# Reading a nanobody's interface with a FeoA-like protein

The target is a ferrous iron transporter FeoA-like domain-containing protein from Planctomycetales.

Target sequence: MVTQSRHFADLPPANPVLLTDVSAGVMARVTEIAGHCEDALRLKALGVCSGRTVQVAAAGDPLIVRVAGARVGVSARLAQQVSVVPQLAPPAAAR

Starting nanobody, numbered sequentially like the target: EVQLVESGGGLVQPGGSLRLSCAASGRISKIILAGWYRQAPGKGRELVAGIRYADGSTGYADSVKGRFTISRDNAKNTLYLQMNSLRPEDTAVYYCAFLIRQRIGGRGLISLYWGQGTLVTVSS

Predicted structure:
Amino acid sequence: MVTQSRHFADLPPANPVLLTDVSAGVMARVTEIAGHCEDALRLKALGVCSGRTVQVAAAGDPLIVRVAGARVGVSARLAQQVSVVPQLAPPAAAR
Amino acid sequence: EVQLVESGGGLVQPGGSLRLSCAASGRISKIILAGWYRQAPGKGRELVAGIRYADGSTGYADSVKGRFTISRDNAKNTLYLQMNSLRPEDTAVYYCAFLIRQRIGGRGLISLYWGQGTLVTVSS
Repeated sequence: MVTQSRHFADLPPANPVLLTDVSAGVMARVTEIAGHCEDALRLKALGVCSGRTVQVAAAGDPLIVRVAGARVGVSARLAQQVSVVPQLAPPAAAR
Repeated sequence: EVQLVESGGGLVQPGGSLRLSCAASGRISKIILAGWYRQAPGKGRELVAGIRYADGSTGYADSVKGRFTISRDNAKNTLYLQMNSLRPEDTAVYYCAFLIRQRIGGRGLISLYWGQGTLVTVSS
């Protein structure tokens, strides 16, 4: 079977950083959420969980991120608990 | 401010080679990732090659593996793309991009910088 790939499936990931370290326009994949279980549940309810790709739409407090097709506000306090690996490009199937 | 300038594009016959360069200038604290994208007429921009600066690991799109090689010169903050065995379907505007962690006003923010592009045309 020929799979036409236009994404960088084998591009090595960057080292993890905090979501608050990422400027607007940058894509990143969530690797870890620290802190209280209540904060982790709140982040998960917003769609921010391990393995998810997010894009920072606006830096600040709150951070505005795109995740799963939606723009959501994440307080700077909550965003400091989210570790991400920044990425050069979204997967080829994404718009 | 960081400026990226691509060069090395041009017209080449099928089977030929080109070497693209992307020189980064301005204030550059720490490069995290860099890569080459291309955009053919009427198509979306696709990532074709990338390099992680911490350890030099590279990755390639399937369509270019074995033909293109990404490399860098850390002393000059310059990224290269050696393109061999070129085909008409490689015709595109090629862009470099750098993901850089900068200290601006005391914070370390990670931003993506783009060049303006260099045209590669592969045609008889």

All structures and mutation effects here come from computation, not experiment.

## The CDR1 and CDR3 contacts

Problem: What is the predicted binding consequence of L33I with L109S?

Solution: Decline. The binder's Leu33 lies against target Gln87 and Leu88, while isoleucine keeps only Leu88. In CDR3, Leu109 rests on target Asp21, which the shorter serine merely grazes. Either loss could contribute.

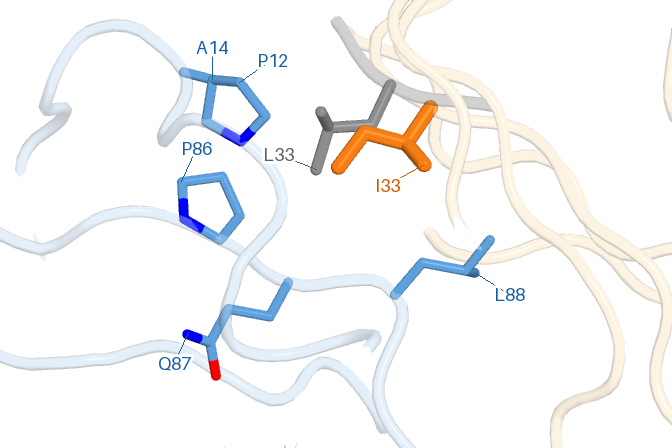
L33I near target Gln87 and Leu88, with the old side chain gray, the new one orange and target residues blue. The close-ups each come from a single predicted structure, whose polar contacts are dashed; the discussion ignores those that don't recur across predictions.

Problem: Would A34L, L109F and I110M together likely compromise the nanobody's hold?

Solution: Yes, severely, by prediction. Like Ile110, Met110 meets target Val17 and Pro86 and pairs its backbone with those of Asp21 and Ser23, but a further hydrogen bond to Ser23 disappears. Phe109 only brushes target Asp21, and Leu34 adds no real contact for its bulk.

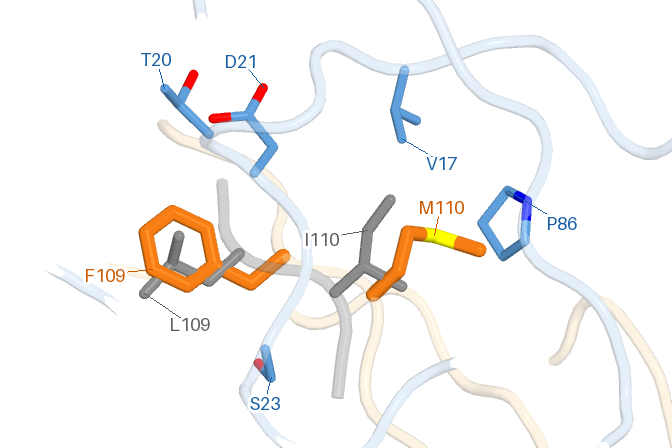
I110M and L109F near target Val17, Asp21, Ser23 and Pro86.

Problem: With L33V and G59N, would you expect a stronger or weaker binder?

Solution: Neither; predicted binding is comparable, and the starting design stays. Val33 keeps target Leu88 but gives up Gln87, and binder Tyr37 loses its hydrogen bond to the target's Ala89 backbone. New contacts may compensate: Asn59 in CDR2 reaches target Phe8, and framework Trp114 meets target Pro90.

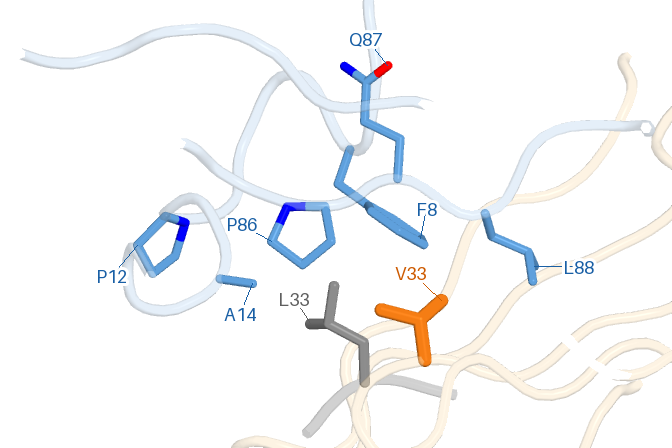
L33V near target Gln87 and Leu88.

Problem: Should L33N with I110H be considered a gain-of-binding variant?

Solution: No, it is predicted to lose heavily. Polar Asn33 largely lets go of target Gln87 and Leu88. His110 retains isoleucine's contacts, though its polar ring may suit the nonpolar target Val17 and Pro86 poorly. Binder Arg101 also loses its salt bridge to target Asp21.

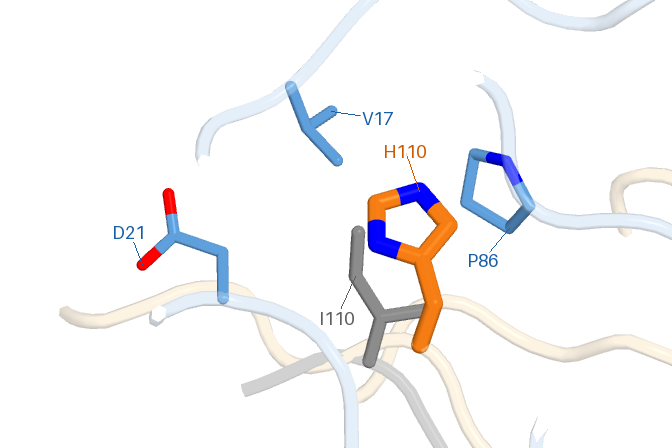
I110H near target Val17, Asp21 and Pro86.

Problem: How would you sum up the predicted effect of G35N, L99F and S111N on binding?

Solution: Steep decline. Originally, binder Gly35 sits near target Leu88, Leu99 lies against Val26 and Pro86, and Ser111 hydrogen-bonds to Ser23. Each replacement is larger, so crowding is plausible, but the variant cannot be placed reliably enough to read its contacts.

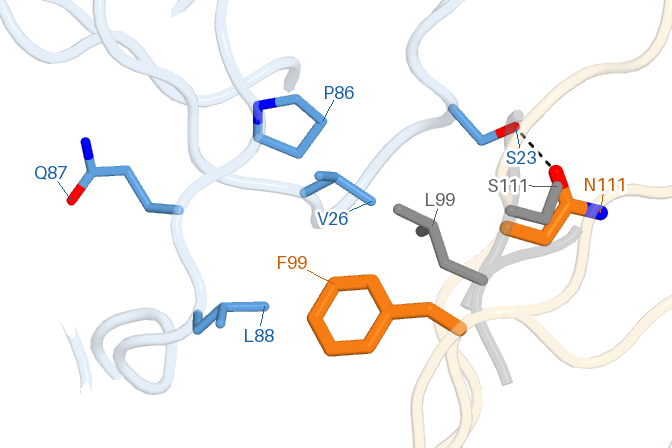
L99F and S111N near target Ser23, Val26 and Pro86.

Problem: Are I32T, G50Q and L99I likely to compromise the hold?

Solution: Unlikely; the predicted hold stays about the same, and the mutations are not kept. Ile99 remains aliphatic and keeps target Pro86, trading Val26 for Leu88. Gln50 reaches target Phe8 and Leu11, which glycine only skirted. Thr32 gives up a marginal contact with target Ala14.

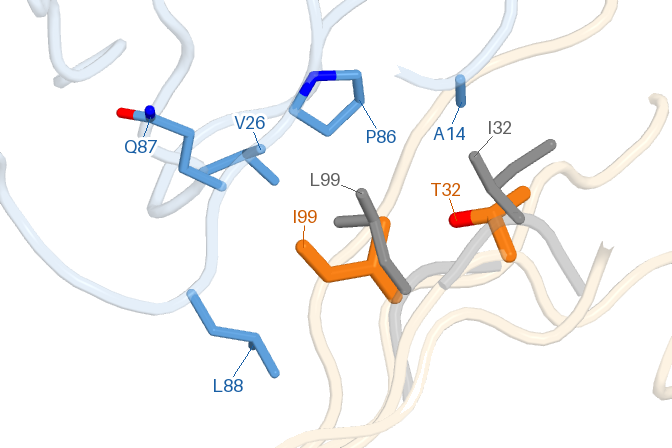
L99I and I32T near target Ala14, Val26, Pro86 and Leu88.

Problem: Would A34Y with I110S give a stronger or weaker binder?

Solution: Much weaker, in the prediction. Ser110 keeps the backbone pairing with target Asp21 and Ser23 but no longer covers Val17 and Pro86, suggesting that this nonpolar patch needs a hydrophobic partner. Tyr34, like alanine, scarcely reaches target Leu88, and its bulk may also be harmful.

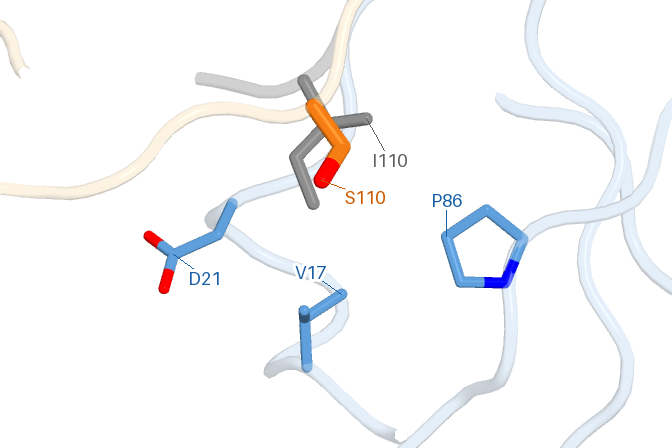
I110S near target Val17, Asp21 and Pro86.

## CDR2 and the neighboring loops

Problem: Does G59E with G108P count as a gain-of-binding variant?

Solution: No, it loses predicted binding. Glu59 gains contact with target Phe8 and Leu11, but places a charge beside hydrophobic groups. Pro108 stays as peripheral to target Asp21 as glycine was, while probably stiffening CDR3. The binder's Arg101 salt bridge is lost.

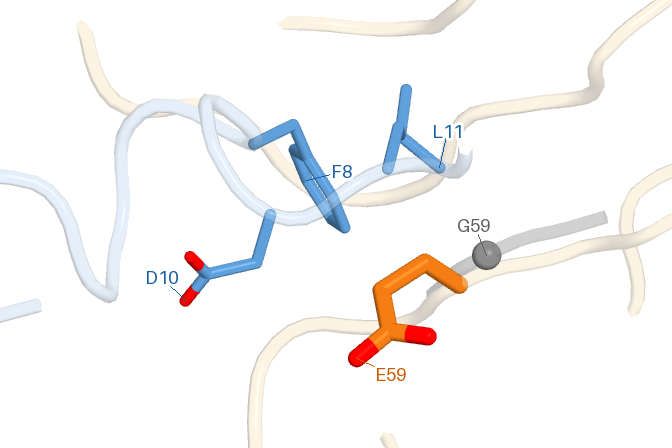
G59E near target Phe8, Asp10 and Leu11.

Problem: Briefly, what binding consequence is expected from L33F, G59Y and G108N?

Solution: Sharp decline. Phe33 keeps target Leu88 without Gln87, Tyr59 settles against target Leu11 and Pro12, and Asn108 stays at the margin of Asp21. Framework Leu47 moves from target Leu88 to Leu11. The new rings may distort the fit, but the contacts show no single cause.

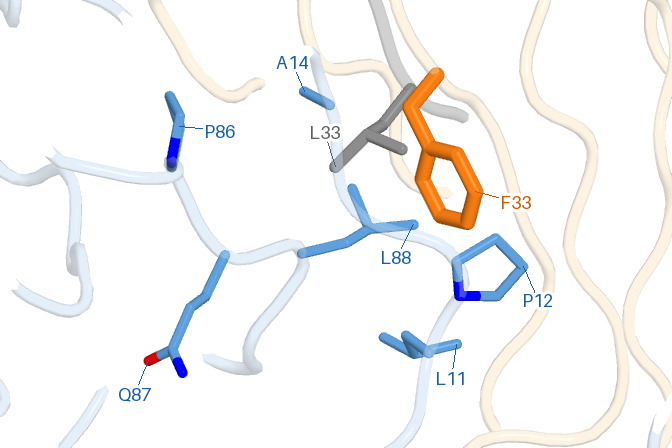
L33F near target Pro86, Gln87 and Leu88.

Problem: Would G35L, G50D and I51F likely loosen the hold on the target?

Solution: Yes, the modelled hold is far looser. Both binder glycines lay near target Leu88, and filling their space may explain why the nanobody docks differently. Asp50 forms a salt bridge with target Arg6, but binder Leu33 abandons Gln87 and Leu88. Phe51 loses isoleucine's faint contact with target Leu11.

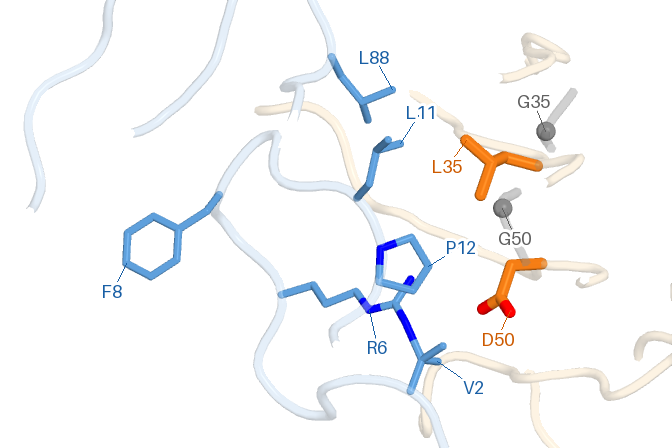
G50D and G35L near target Arg6, Leu11, Pro12 and Leu88.

## Around the target's Val26 and Pro86

Problem: If A34P, G59T and L112R were made, would you call the binder stronger or weaker?

Solution: Far weaker, as computed. Leu112 only skimmed target Val26 and Leu88, whereas arginine leans on Leu88 and hydrogen-bonds to the Ala89 backbone. Yet the nanobody is displaced, losing contact between its Leu47 and target Phe8. Pro34 and Thr59 hardly engage the target, and proline may strain the binder's backbone.

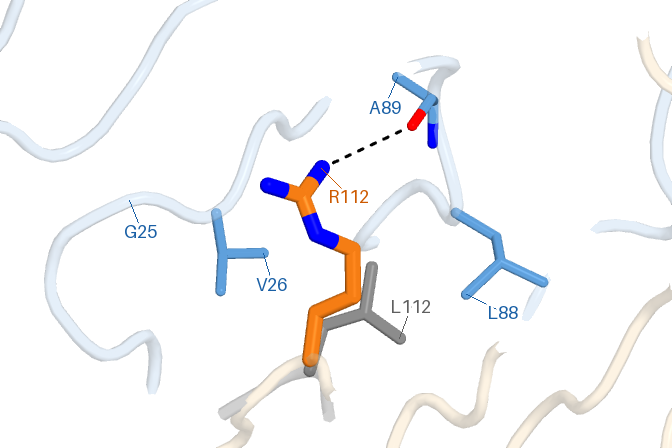
L112R near target Val26, Leu88 and Ala89.

Problem: Should L99D with L109I be classed as gaining binding?

Solution: No, predicted binding falls. Ile109 preserves leucine's contact with target Asp21, but Asp99 withdraws from target Val26 and Pro86. A carboxylate is costly to bury against nonpolar groups, making L99D the likelier cause.

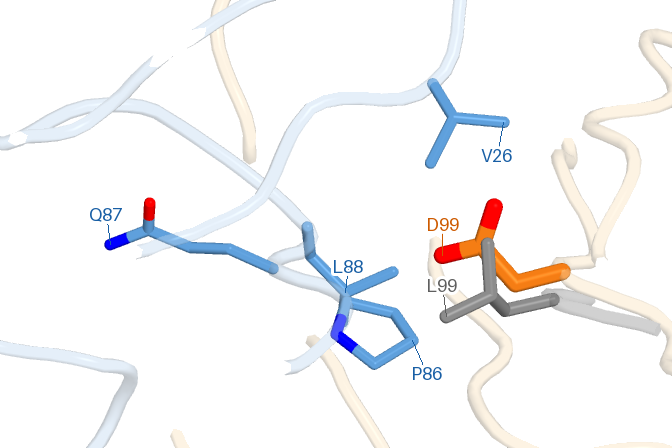
L99D near target Val26, Pro86 and Leu88.

## Along the target's Pro12 to Ser23 stretch

Problem: Describe the predicted binding consequence of A54E with I110V.

Solution: Improvement. In CDR2, Ala54 had no lasting partner, while the longer glutamate hydrogen-bonds to target Asn15. Val110, still branched and hydrophobic, preserves isoleucine's contacts with target Val17 and Pro86 and its backbone hydrogen bonds. The new bond is a plausible source of the gain, though not isolated. Both mutations carry forward.

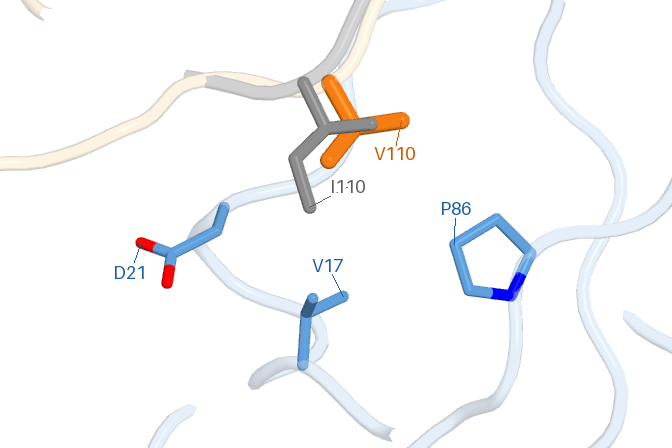
I110V near target Val17, Asp21 and Pro86.

Problem: Would adding L33V and R52Y to the best design so far likely compromise its hold?

Solution: Yes, a weaker hold is predicted. Arg52 rests on target Pro12 and hydrogen-bonds to the Pro13 backbone; tyrosine exchanges these for contacts with Leu11 and Ala14. Val33 keeps target Leu88 but loses Ala14 and Gln87. L33V appeared earlier in a neutral variant, so suspicion leans toward R52Y.

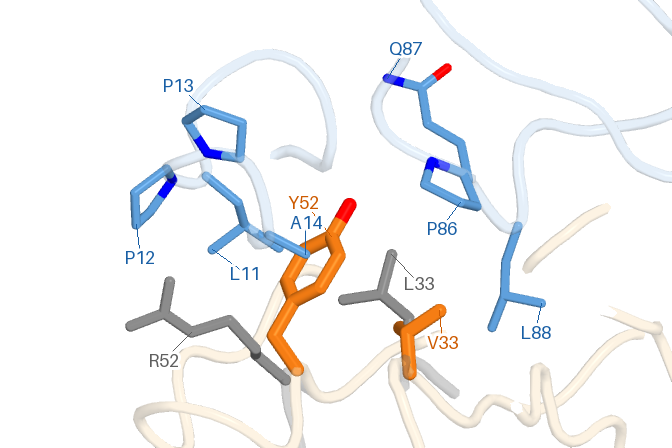
R52Y and L33V near target Pro12, Pro13, Ala14 and Leu88.

Problem: Do S57A, R101T and G108N make a stronger or weaker binder?

Solution: Stronger, by prediction, and all three are kept. Ala57 retains serine's contact with target Pro12, perhaps suiting its nonpolar ring better, and binder Ile32 now meets target Ala14. Asn108 remains peripheral to target Asp21. Thr101 gives up the salt bridge to Asp21, so that bridge appears dispensable. The contacts do not clearly explain the gain.

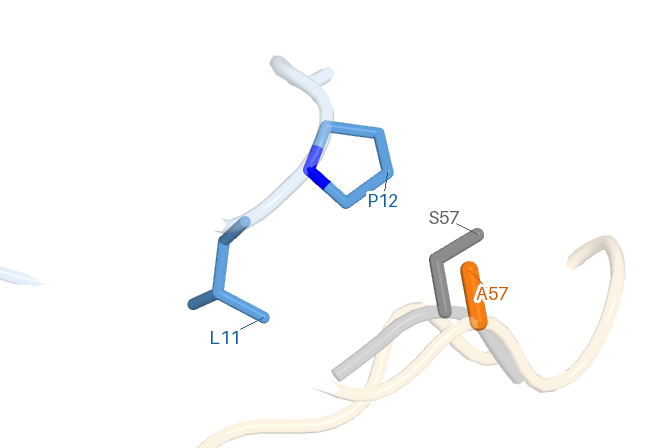
S57A near target Leu11 and Pro12.

## The hydrophobic positions of CDR1 and CDR3

Problem: Should L33T, L99F and V110I together be considered a gain-of-binding variant?

Solution: No, the predicted loss is large. Phe99 extends from target Pro86 to Pro13, Gln87 and Leu88, while Thr33 leaves Leu88 to hydrogen-bond with the Leu11 backbone. The nanobody sits differently, and its Arg52 releases target Pro12 and Pro13. Ile110 repeats valine's contacts, so the larger ring at 99 and the polar residue at 33 are likelier causes.

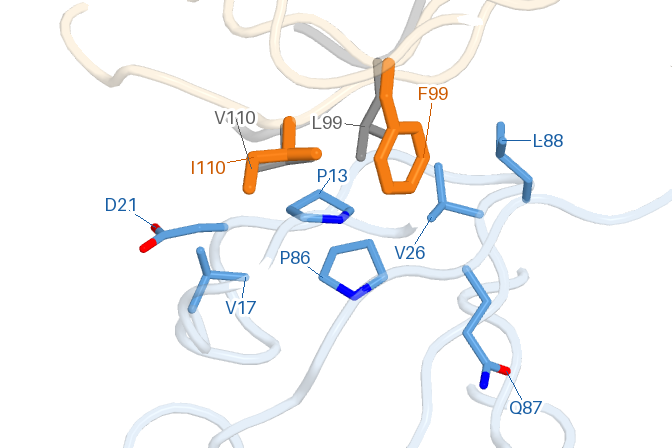
V110I and L99F near target Pro13, Val17, Pro86 and Leu88.

Problem: What verdict describes the expected effect on binding of I32L, L109M and L112V?

Solution: Improvement, and all three are retained. Flexible Met109 keeps leucine's contact with target Asp21 and adds Val22. Val112 fits against target Val26, which leucine only skimmed. These hydrophobic gains may outweigh Leu32 losing isoleucine's contact with target Ala14.

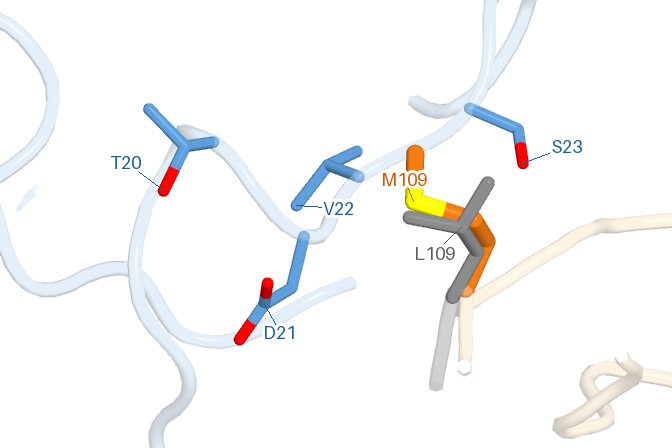
L109M near target Asp21, Val22 and Ser23.

## What this target wants from a binder

The best design overall carries I32L, A54E, S57A, R101T, G108N, L109M, I110V and L112V. It is predicted to bind far better than the start, with a confidently modelled interface.

Final sequence: EVQLVESGGGLVQPGGSLRLSCAASGRISKILLAGWYRQAPGKGRELVAGIRYEDGATGYADSVKGRFTISRDNAKNTLYLQMNSLRPEDTAVYYCAFLITQRIGGRNMVSVYWGQGTLVTVSS

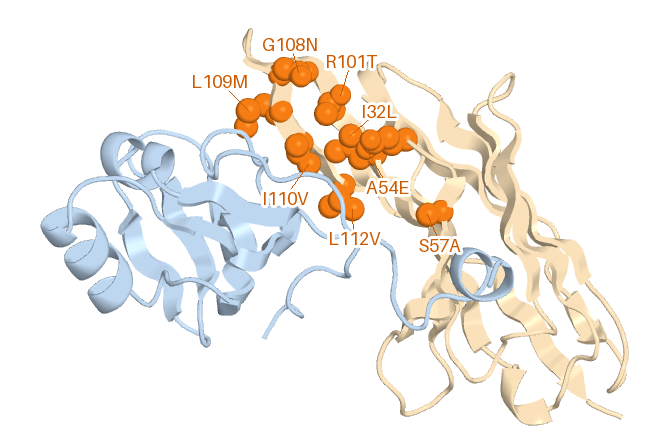
The whole final complex, with the target pale blue, the binder pale orange and side chains that differ from the start as orange spheres.

Because mutations came in groups, preferences at single positions are inferences. In CDR3, the predictions favor valine or isoleucine at 110, covering target Val17 and Pro86 while the backbone pairs with Asp21 and Ser23. Around it, they favor methionine at 109 against target Asp21 and Val22, serine at 111 bonding to Ser23, valine at 112 against Val26, and leucine or isoleucine at 99 on Pro86. Arg101 is not required; in the final model, binder Arg107 forms a salt bridge with target Asp21.

In CDR2, the predictions favor Arg52 at target Pro12 and Pro13, a small Ala57 on Pro12, and Glu54 reaching Asn15. An aliphatic residue at binder position 33, preferably leucine, covers target Leu88, while framework Tyr37 and Trp114 meet the target's Leu88 to Pro90 stretch.

The predictions disfavor replacing the small binder residues Ala34 and Gly35, putting phenylalanine or aspartate at 99, polar or aromatic residues at 33, and serine, histidine or methionine at 110. They also argue against new polar bonds that come at the price of displacing the nanobody from its existing contacts.